# Tuning a nanobody against a RelE-family toxin from Capnocytophaga

The target is a RelE-family toxin from a Capnocytophaga toxin-antitoxin system, possibly just one domain of the protein. The site combines a largely hydrophobic loop with neighbouring strands, and the binder is a 118-residue nanobody. All structures here are computed, and each rise or fall in binding is a prediction that no experiment has checked.

Target sequence: MVIRWSFEAKKDYHNSLDYWEEHNGSFEYSSKIIKAVEELELELSNTPLYLGRYSRELQMYVRDILKGRFLIYFTVNEAEDLIEIHYFRGVKQQSIE

Starting nanobody: EVQLVESGGGLVQPGGSLRLSCAASDYTFSDYFVGWYRQAPGKGREFVAAIYVPGVTWYADSVKGRFTISRDNSKNTVYLQMNSLRAEDTAVYYCAAPSSESYRLLYWGQGTQVTVSS

Computed backbone of the complex, before any changes:
């Protein structure tokens, strides 16, 4: 299974990394975000036992990282063996659901 | 206690078809995924197919286009339709489902034998 990020999701992900580095004066928390994202990508790529909560309104799966601090919204294209990540959101952002 | 019971295995000629069933008790399939795995003699257990809510399916490359996983929530049952069977499909077939939404442990059925032979 191949993972692809939309332009908007990739932009929001990198903006979150920059925000927390500047806010904390350290890259430590941003490194935790990176590691959590990489672990989720690896899990999703290897026939996961759970995809995520399914949002009927968005027609997307939702997974959280860092104990619910960030949400990752994605779809599955079965025909292309592709997972597309559409949104990356901090929990304090307004819900898109 | 959670029980998964496979049925529908048997002896079939190459090119034949079988439909396997996995029925659950004390466990509801409706909000979770279910997987089919198989184990040939002297080999490890290998992934065959999975179905996820609301209906996304994944298949091992070796069975793509020949096998179809499906779910009937009204019967609390998951099926594996196996078409164009080959000798290398001979194995014990198991269904598996997660113990909880945490998905760290699998419940396994006892298995059903599928034998493809002339």
């Amino acid at each position: 299974m191949v993972i692809r990020w939309s332009f908007e999701a990739k932009k929001d992900y990198h903006n979150s990394l920059d925000y927390w580095e500047e806010h904390n004066g350290s890259f430590e928390y941003s490194s935790k975000i990176i590691k959590a994202v990489e672990e989720l990508e690896l899990e999703l790529s290897n026939t996961p036992l759970y995809l995520g909560r399914y949002s009927r309104e968005l027609q997307m799966y939702v997974r959280d990282i860092l104990k619910g601090r960030f949400l990752i919204y994605f779809t599955v294209n079965e025909a292309e063996d592709l997972i597309e990540i559409h949104y990356f959101r901090g929990v304090k952002q307004q819900s898109i659901e | 206690e959670v029980q998964l019971v496979e049925s529908g295995g048997g002896l079939v000629q190459p090119g034949g078809s079988l439909r396997l069933s996995c029925a659950a008790s004390d466990y509801t399939f409706s909000d979770y995924f279910v997987g089919w795995y198989r184990q040939a003699p002297g080999k490890g257990r290998e992934f065959v197919a999975a179905i996820y809510v609301p209906g996304v399916t994944w298949y091992a490359d070796s069975v793509k286009g020949r096998f179809t996983i499906s779910r009937d929530n009204s019967k609390n049952t998951v099926y594996l339709q196996m078409n164009s069977l080959r000798a290398e499909d001979t194995a014990v077939y198991y269904c598996a489902a997660p113990s909880s939404e945490s998905y760290r442990l699998l419940y396994w059925g006892q298995g059903t034998q599928v034998t493809v032979s002339s």

Numbering runs sequentially along each chain, with no antibody scheme. Mutations are always in the nanobody, and target residues are labelled as such.

At the start, CDR2 lies against target P48, L51, Y54, Y61, V76 and E78. CDR1 and CDR3 reach target L49 and Y50, while framework K64 forms a salt bridge with target D81. Each trial modifies the running best, initially this design, and is compared with it.

## Trial 1: F33Y, V53I

F33 in CDR1 rests on target L49, and V53 in CDR2 hydrogen-bonds through its backbone to target Y61. With a hydroxyl added to one and an extra carbon to the other, predicted binding is reduced. No reliable pose emerges, so the contacts offer no explanation.

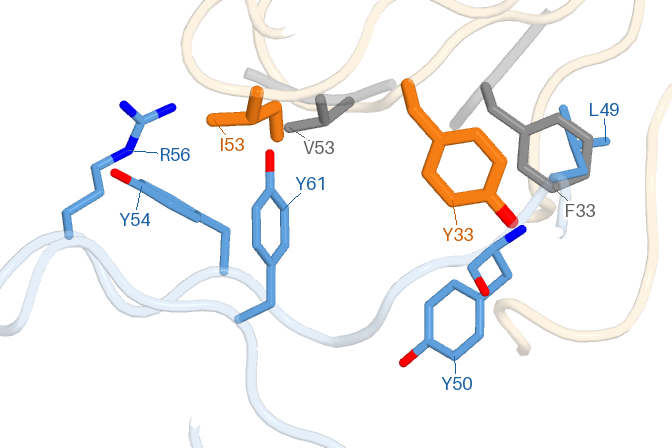
F33Y and V53I near target L49, Y50, Y54 and Y61, with old side chains gray, new ones orange and target residues blue. The close-ups each come from a single predicted structure, whose polar contacts are dashed; a bond that most other predictions lack is treated as absent in the text.

## Trial 2: F33Y, V53I, S100H

The same pair returns alongside a mutation at CDR3's S100, which has no steady target contact. Predicted binding is again reduced. Y33 and I53 keep their predecessors' contacts, H100 finds no lasting partner, and P54 loses target Y61. The added bulk seems to buy nothing in this pose.

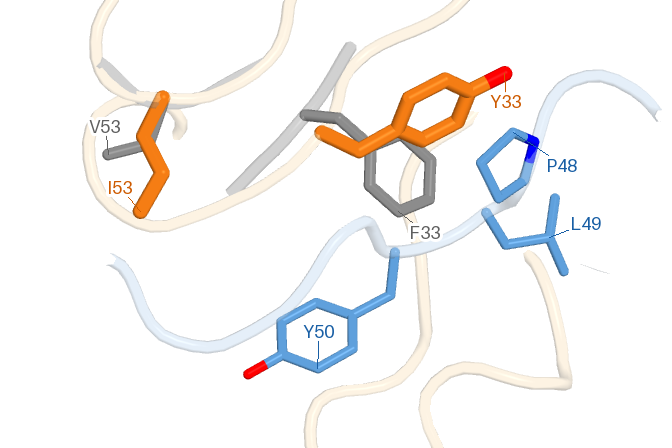
F33Y and V53I beside target P48, L49 and Y50.

## Trial 3: Y52L, S100H, E101L

Y52 in CDR2 covers target P48 and L51 and hydrogen-bonds to the backbone of that proline. S100 and E101 have no stable partners. Predicted binding is greatly reduced, and the complex cannot be modelled confidently. Losing the tyrosine's hydrogen bond may contribute, but the three mutations cannot be separated.

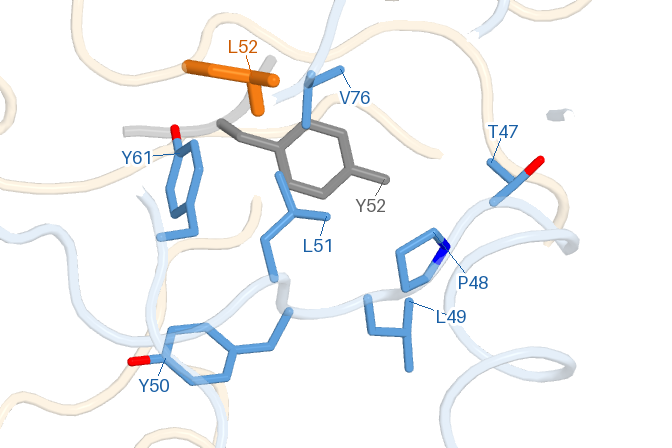
Y52L among target P48, L49, L51 and Y61.

## Trial 4: V56H, W58H, Y103K

V56 touches target Y61, V76 and E78; W58 covers target M1, V76 and I83; and Y103 leans on target Y50. Replacing all three leaves predicted binding sharply reduced, with no dependable pose. These largely nonpolar contacts are probably poorly served by more polar side chains.

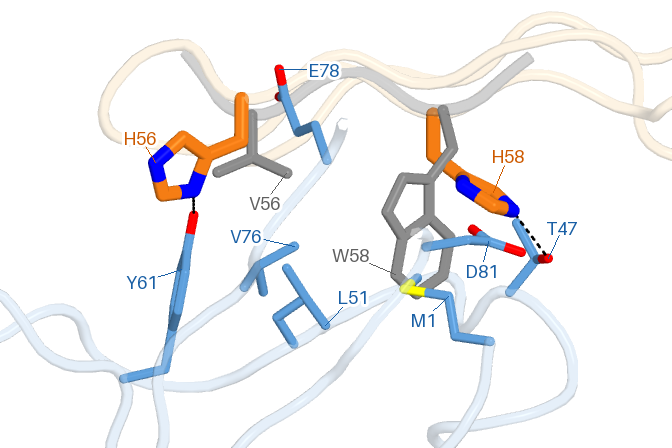
W58H and V56H with target M1, Y61, V76 and E78.

## Trial 5: F33Y, Y52L, P98V

F33 sits on target L49, Y52 holds target P48 and L51, and CDR3's P98 has no steady contact. Predicted binding is improved, and all three mutations enter the running best.

The pose shifts. Y33 now contacts target L49, Y54 and Y61 and hydrogen-bonds to the backbone of target G52 and Y54. L52 retains target L51, V98 grazes target L49, and D31 gains a salt bridge with target R56, although P54 and V56 lose target Y61. F33Y and Y52L each appeared in an unsuccessful combination earlier. Perhaps the smaller leucine lets Y33 settle against the target backbone, though P98V could also be responsible.

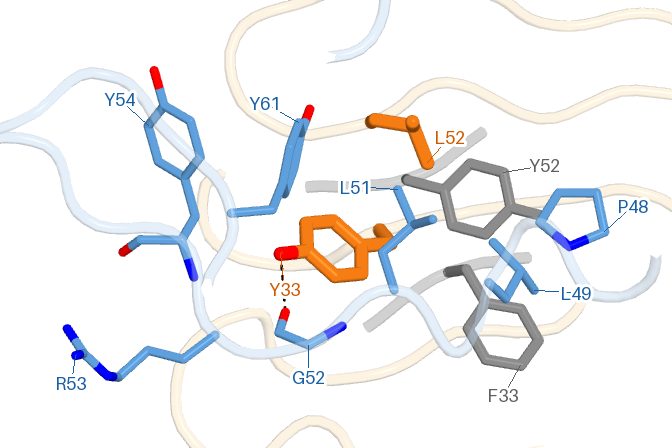
F33Y and Y52L against target L49, L51, G52, Y54 and Y61.

## Trial 6: S100I, Y103L

In the new pose, S100 makes a backbone-to-backbone hydrogen bond with target Y54. Y103 contacts target G52, R53 and R63 and hydrogen-bonds to target D64. This pair gives reduced predicted binding. I100 only skims the surface, L103 has no steady partner, and D31's salt bridge disappears. The nonpolar contacts gained elsewhere apparently fail to repay the polar ones lost.

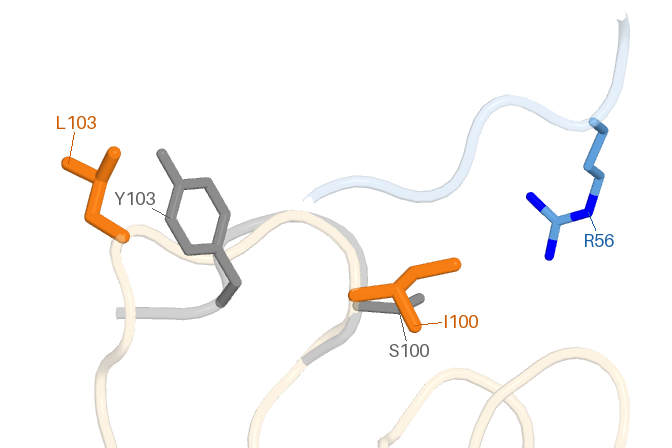
Y103L and S100I with target R56, the old binder laid onto the new pose.

## Trial 7: Y33D, L52I

Y33 bridges target L49, Y54 and Y61 while bonding to the target backbone, and L52 rests on target L51. Predicted binding is heavily reduced, and no convincing pose is found. A short, charged aspartate seems a poor substitute for a ring among hydrophobic neighbours, though isoleucine's different branching may also matter.

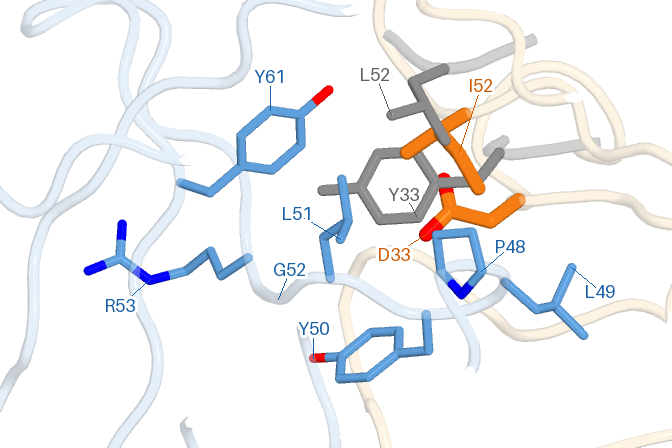
Y33D and L52I near target L49, L51, G52 and Y61.

## Trial 8: V53I, E101L

V53 lies against target Y54 and keeps its backbone bond to target Y61, while E101 brushes target R53. Here predicted binding is improved, so both mutations are carried forward.

I53 and L101 have the same partners as before. Elsewhere, Y33 gains target Y50 but loses its bond to target Y54, W58 gains target T47 and L51, and framework Y37 and F47 lose contacts. A small resettling toward better hydrophobic packing is plausible. Both mutations failed in other combinations before the pose shifted, so context appears to matter.

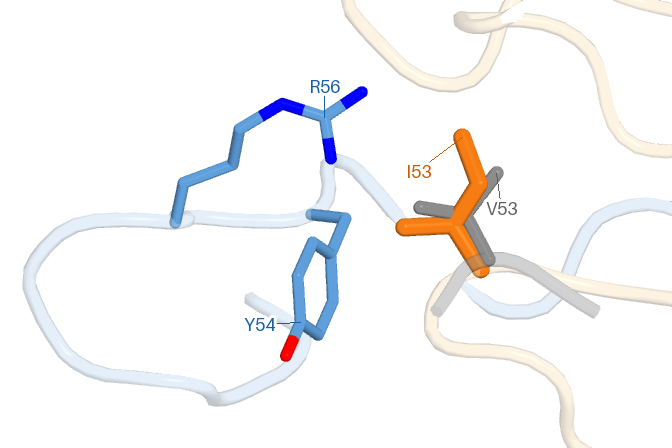
V53I next to target Y54 and R56.

## Trial 9: D31W, V34T, T57K

D31 forms the salt bridge with target R56, V34 lightly touches target L49, and T57's backbone bonds to target E78. The result is much reduced predicted binding, without a trustworthy pose. Tryptophan cannot replace the charge pairing, which is one possible cause. A lysine near the target's glutamate does not rescue the combination.

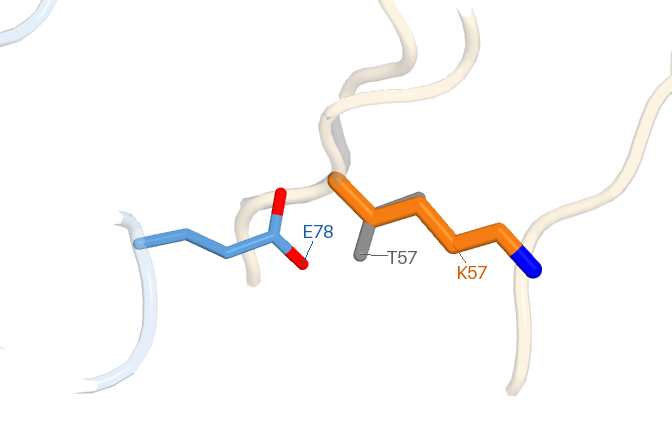
T57K near target E78, with the variant laid onto the earlier design's pose.

## Trial 10: L52V, P54Y

L52 contacts target L49 and L51, and P54 sits against target Y54. Predicted binding is strongly reduced, and the nanobody's placement becomes uncertain. Valine may be too short to reach both leucines, while replacing proline may loosen the shape of CDR2.

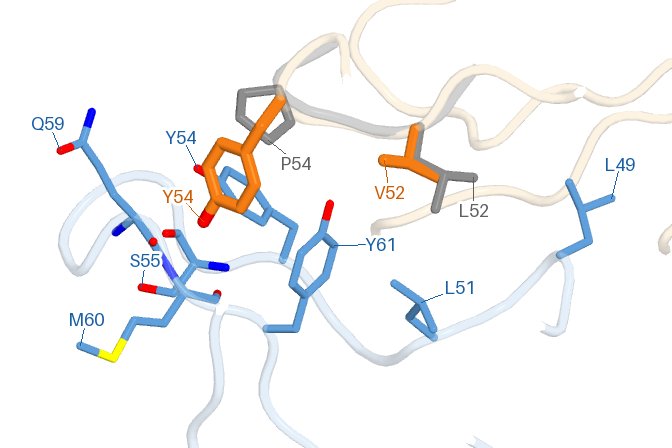
P54Y and L52V near target L49, L51, Y54 and Y61, with the variant laid onto the earlier design's pose.

## Trial 11: T57Y, W58Q

T57 supplies a backbone bond to target E78, and W58 spans target M1, T47, L51 and V76. With both replaced, predicted binding is reduced by a wide margin and no credible pose remains. As in trial 4, a smaller polar residue probably cannot cover the patch that tryptophan does, though neither trial tests this alone.

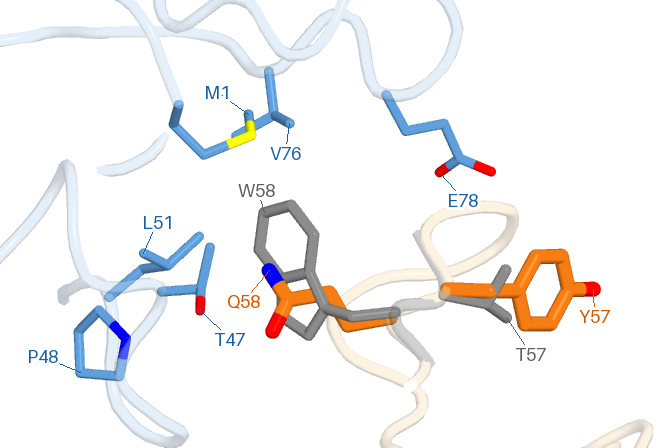
W58Q and T57Y near target M1, T47, L51, V76 and E78, with the variant laid onto the earlier design's pose.

## Trial 12: Y33V, L52K

Y33 contacts target L49, Y50 and Y61 and bonds to the backbone of target G52. L52 meets target L49 and L51. Predicted binding is severely reduced, with no well-defined complex. Valine lacks both ring and hydroxyl, and lysine brings a charge toward two leucines, so either could be costly.

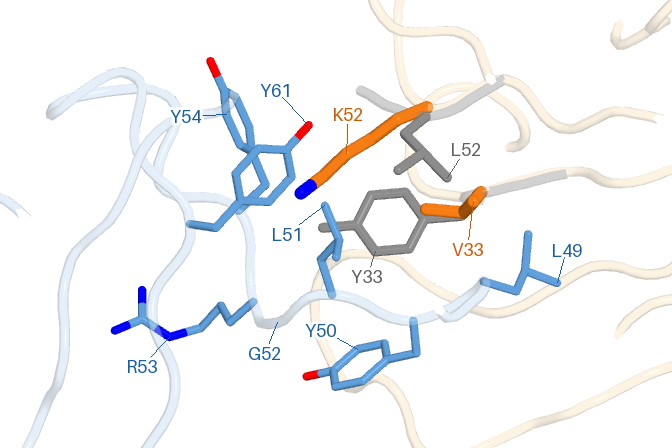
Y33V and L52K around target L49, Y50, L51 and G52, with the variant laid onto the earlier design's pose.

## Trial 13: S99K, Y103F

S99 grazes target Y50, and Y103 now rests firmly against that same ring. These mutations leave predicted binding reduced. K99 finds no steady partner and F103 makes only faint contact, although L101 moves against target R53. A looser hold on target Y50 is the likely cost.

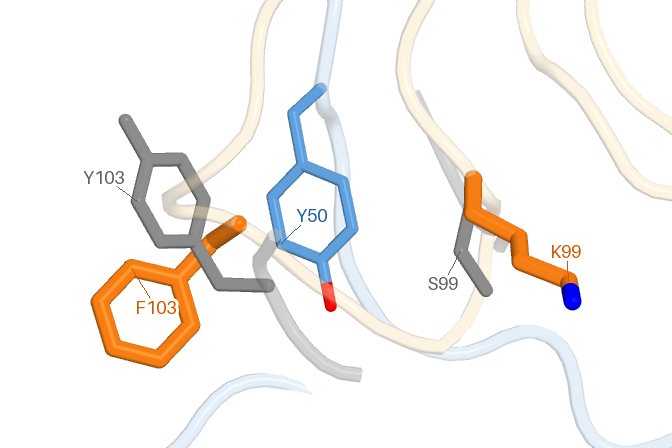
Y103F and S99K beside target Y50.

## Trial 14: P54L, T57H

P54 lies on target Y54, and T57 bonds through its backbone to target E78. Predicted binding is greatly reduced. L54 keeps its partner, and H57 even adds packing and hydrogen bonding with target E78. However, I53 loses its backbone bond to target Y61, Y33 loses target Y50 and W58 loses target T47. Local gains seem to come at the expense of the wider fit.

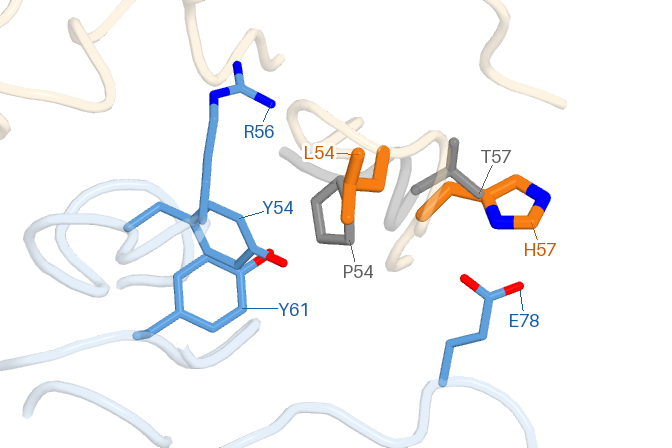
T57H and P54L with target Y54, Y61 and E78.

## Trial 15: I53V, P54G, S100E

I53 and P54 both contact target Y54, I53 bonds to target Y61, and S100 pairs backbones with target Y54. Again, predicted binding is far reduced. V53 preserves its contacts, but G54 only skims the target. E100 exchanges the old bond for a backbone bond to target Y50 and leans on target R53. Glycine's flexibility and missing side chain may be the problem.

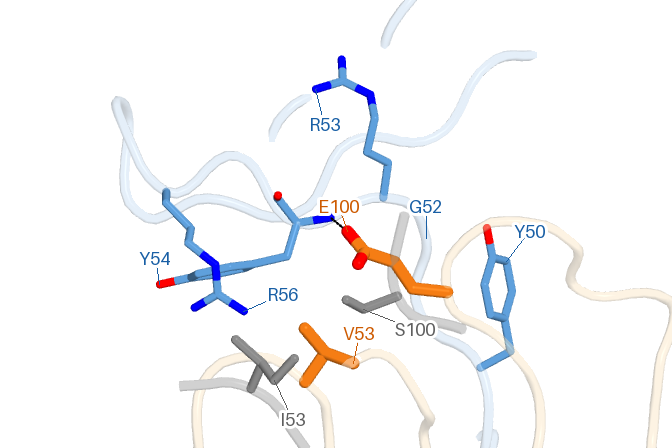
I53V and S100E near target Y50, R53 and Y54.

## Trial 16: G55P, A96Q

G55 in CDR2 just reaches target E78, and A96 at the base of CDR3 just reaches target L49. Predicted binding is reduced. P55 has no steady contact, while Q96 presses against the leucine. Proline may strain the turn, or glutamine's amide may suit that hydrophobic neighbour poorly.

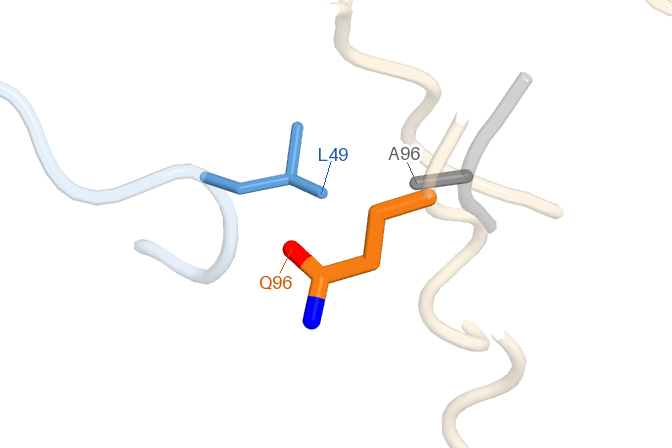
A96Q beside target L49.

## Trial 17: L52A, S100A, S102T

L52 contacts target L49 and L51, S100 has its backbone bond with target Y54, and S102 brushes target Y50. This set leaves predicted binding sharply reduced. Both alanines make only glancing contacts, the bond is gone, and T102 has no stable partner. Alanine probably leaves the space beside the target's leucines underfilled.

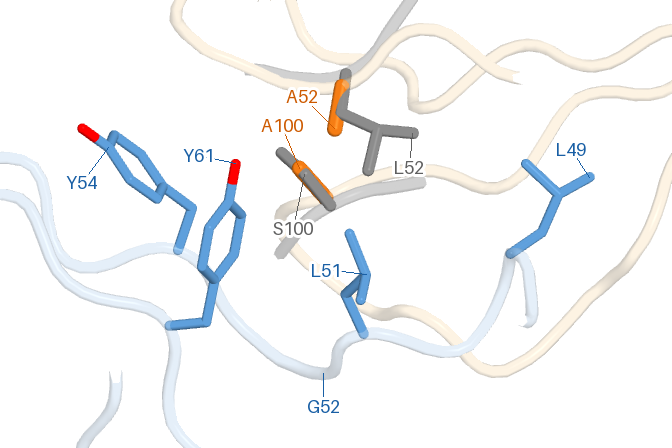
L52A and S100A near target L49, L51, G52 and Y54.

## Trial 18: G35Y, S99G, S100V

G35 lies just within reach of target L49, S99 grazes target Y50, and S100 bonds to the backbone of target Y54. Predicted binding is heavily reduced, and no pose is reliable. Tyrosine may not fit where glycine was, and the other two mutations could reshape CDR3.

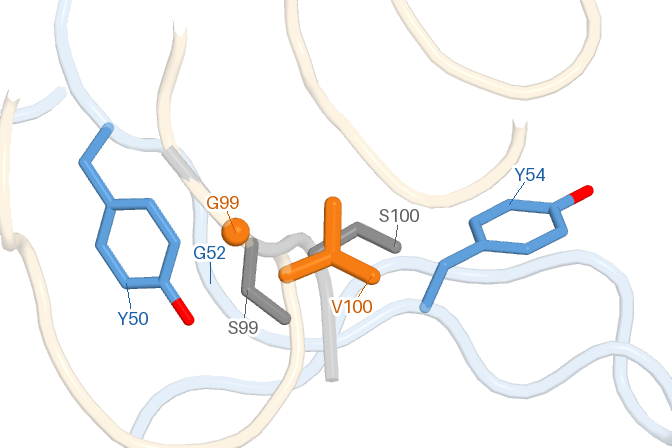
S100V and S99G near target Y50, G52 and Y54.

## Trial 19: S100H, L105K

S100 pairs backbones with target Y54, while L105 in CDR3 has no steady contact. Predicted binding is improved, and both mutations join the running best.

H100 lies against target R53 and Y54, hydrogen-bonds to that tyrosine's backbone, and uses its own backbone to bond to target Y50. Y33 also closes onto target G52. Histidine can both pack and hydrogen-bond, and the shifted pose seems to give it partners it lacked in trial 2. K105 stays off the interface, though an indirect contribution cannot be excluded.

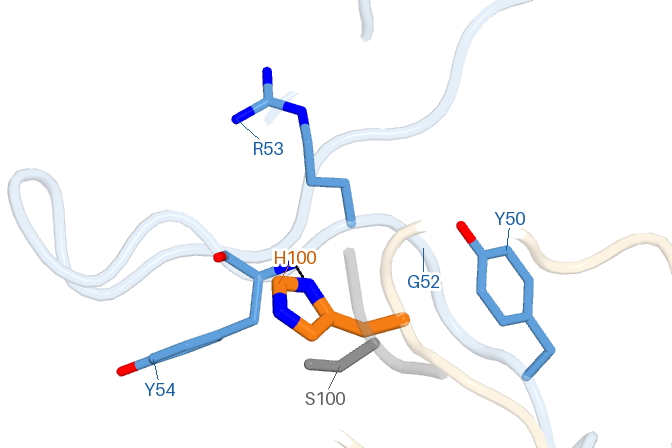
S100H with target Y50, G52, R53 and Y54.

## The resulting design

The overall best comes from trial 19 and carries F33Y, Y52L, V53I, P98V, S100H, E101L and L105K. Its predicted binding is greatly improved over the start, and its modelled interface is moderately confident.

Final nanobody: EVQLVESGGGLVQPGGSLRLSCAASDYTFSDYYVGWYRQAPGKGREFVAAILIPGVTWYADSVKGRFTISRDNSKNTVYLQMNSLRAEDTAVYYCAAVSHLSYRKLYWGQGTQVTVSS

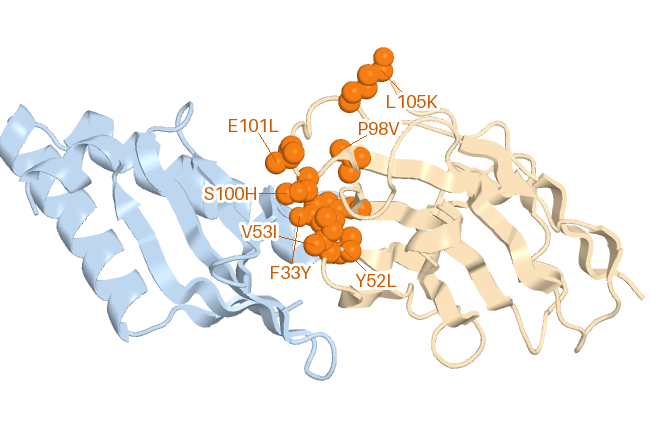
The whole final complex, with the target pale blue, the binder pale orange and side chains that differ from the start as orange spheres.

## What this target wants from a binder

The predictions favor hydrophobic cover for target L49, Y50 and L51, combined with hydrogen bonds to the nearby backbone. In the nanobody, that means tyrosine at 33 to pack and bond, medium-sized nonpolar residues at 52 and 98 (leucine and valine), and tyrosine at 103 against target Y50. Tryptophan at 58 covers the adjoining patch around target M1 and V76.

Along the strands, they favor a CDR2 shaped by I53 and P54, with backbone bonds from I53 to target Y61 and from T57 to target E78. Around target R53 and Y54, the favored residues are a polar ring, H100, and a nonpolar neighbour, L101. An acidic residue at 31 pairs with target R56.

The predictions argue against shrinking or charging positions 33 and 52, putting smaller polar residues at 58, and replacing P54 or Y103. Every trial changes several residues, so these preferences are inferences from combinations, and a mutation that disappoints in one pose can be worth retesting in another.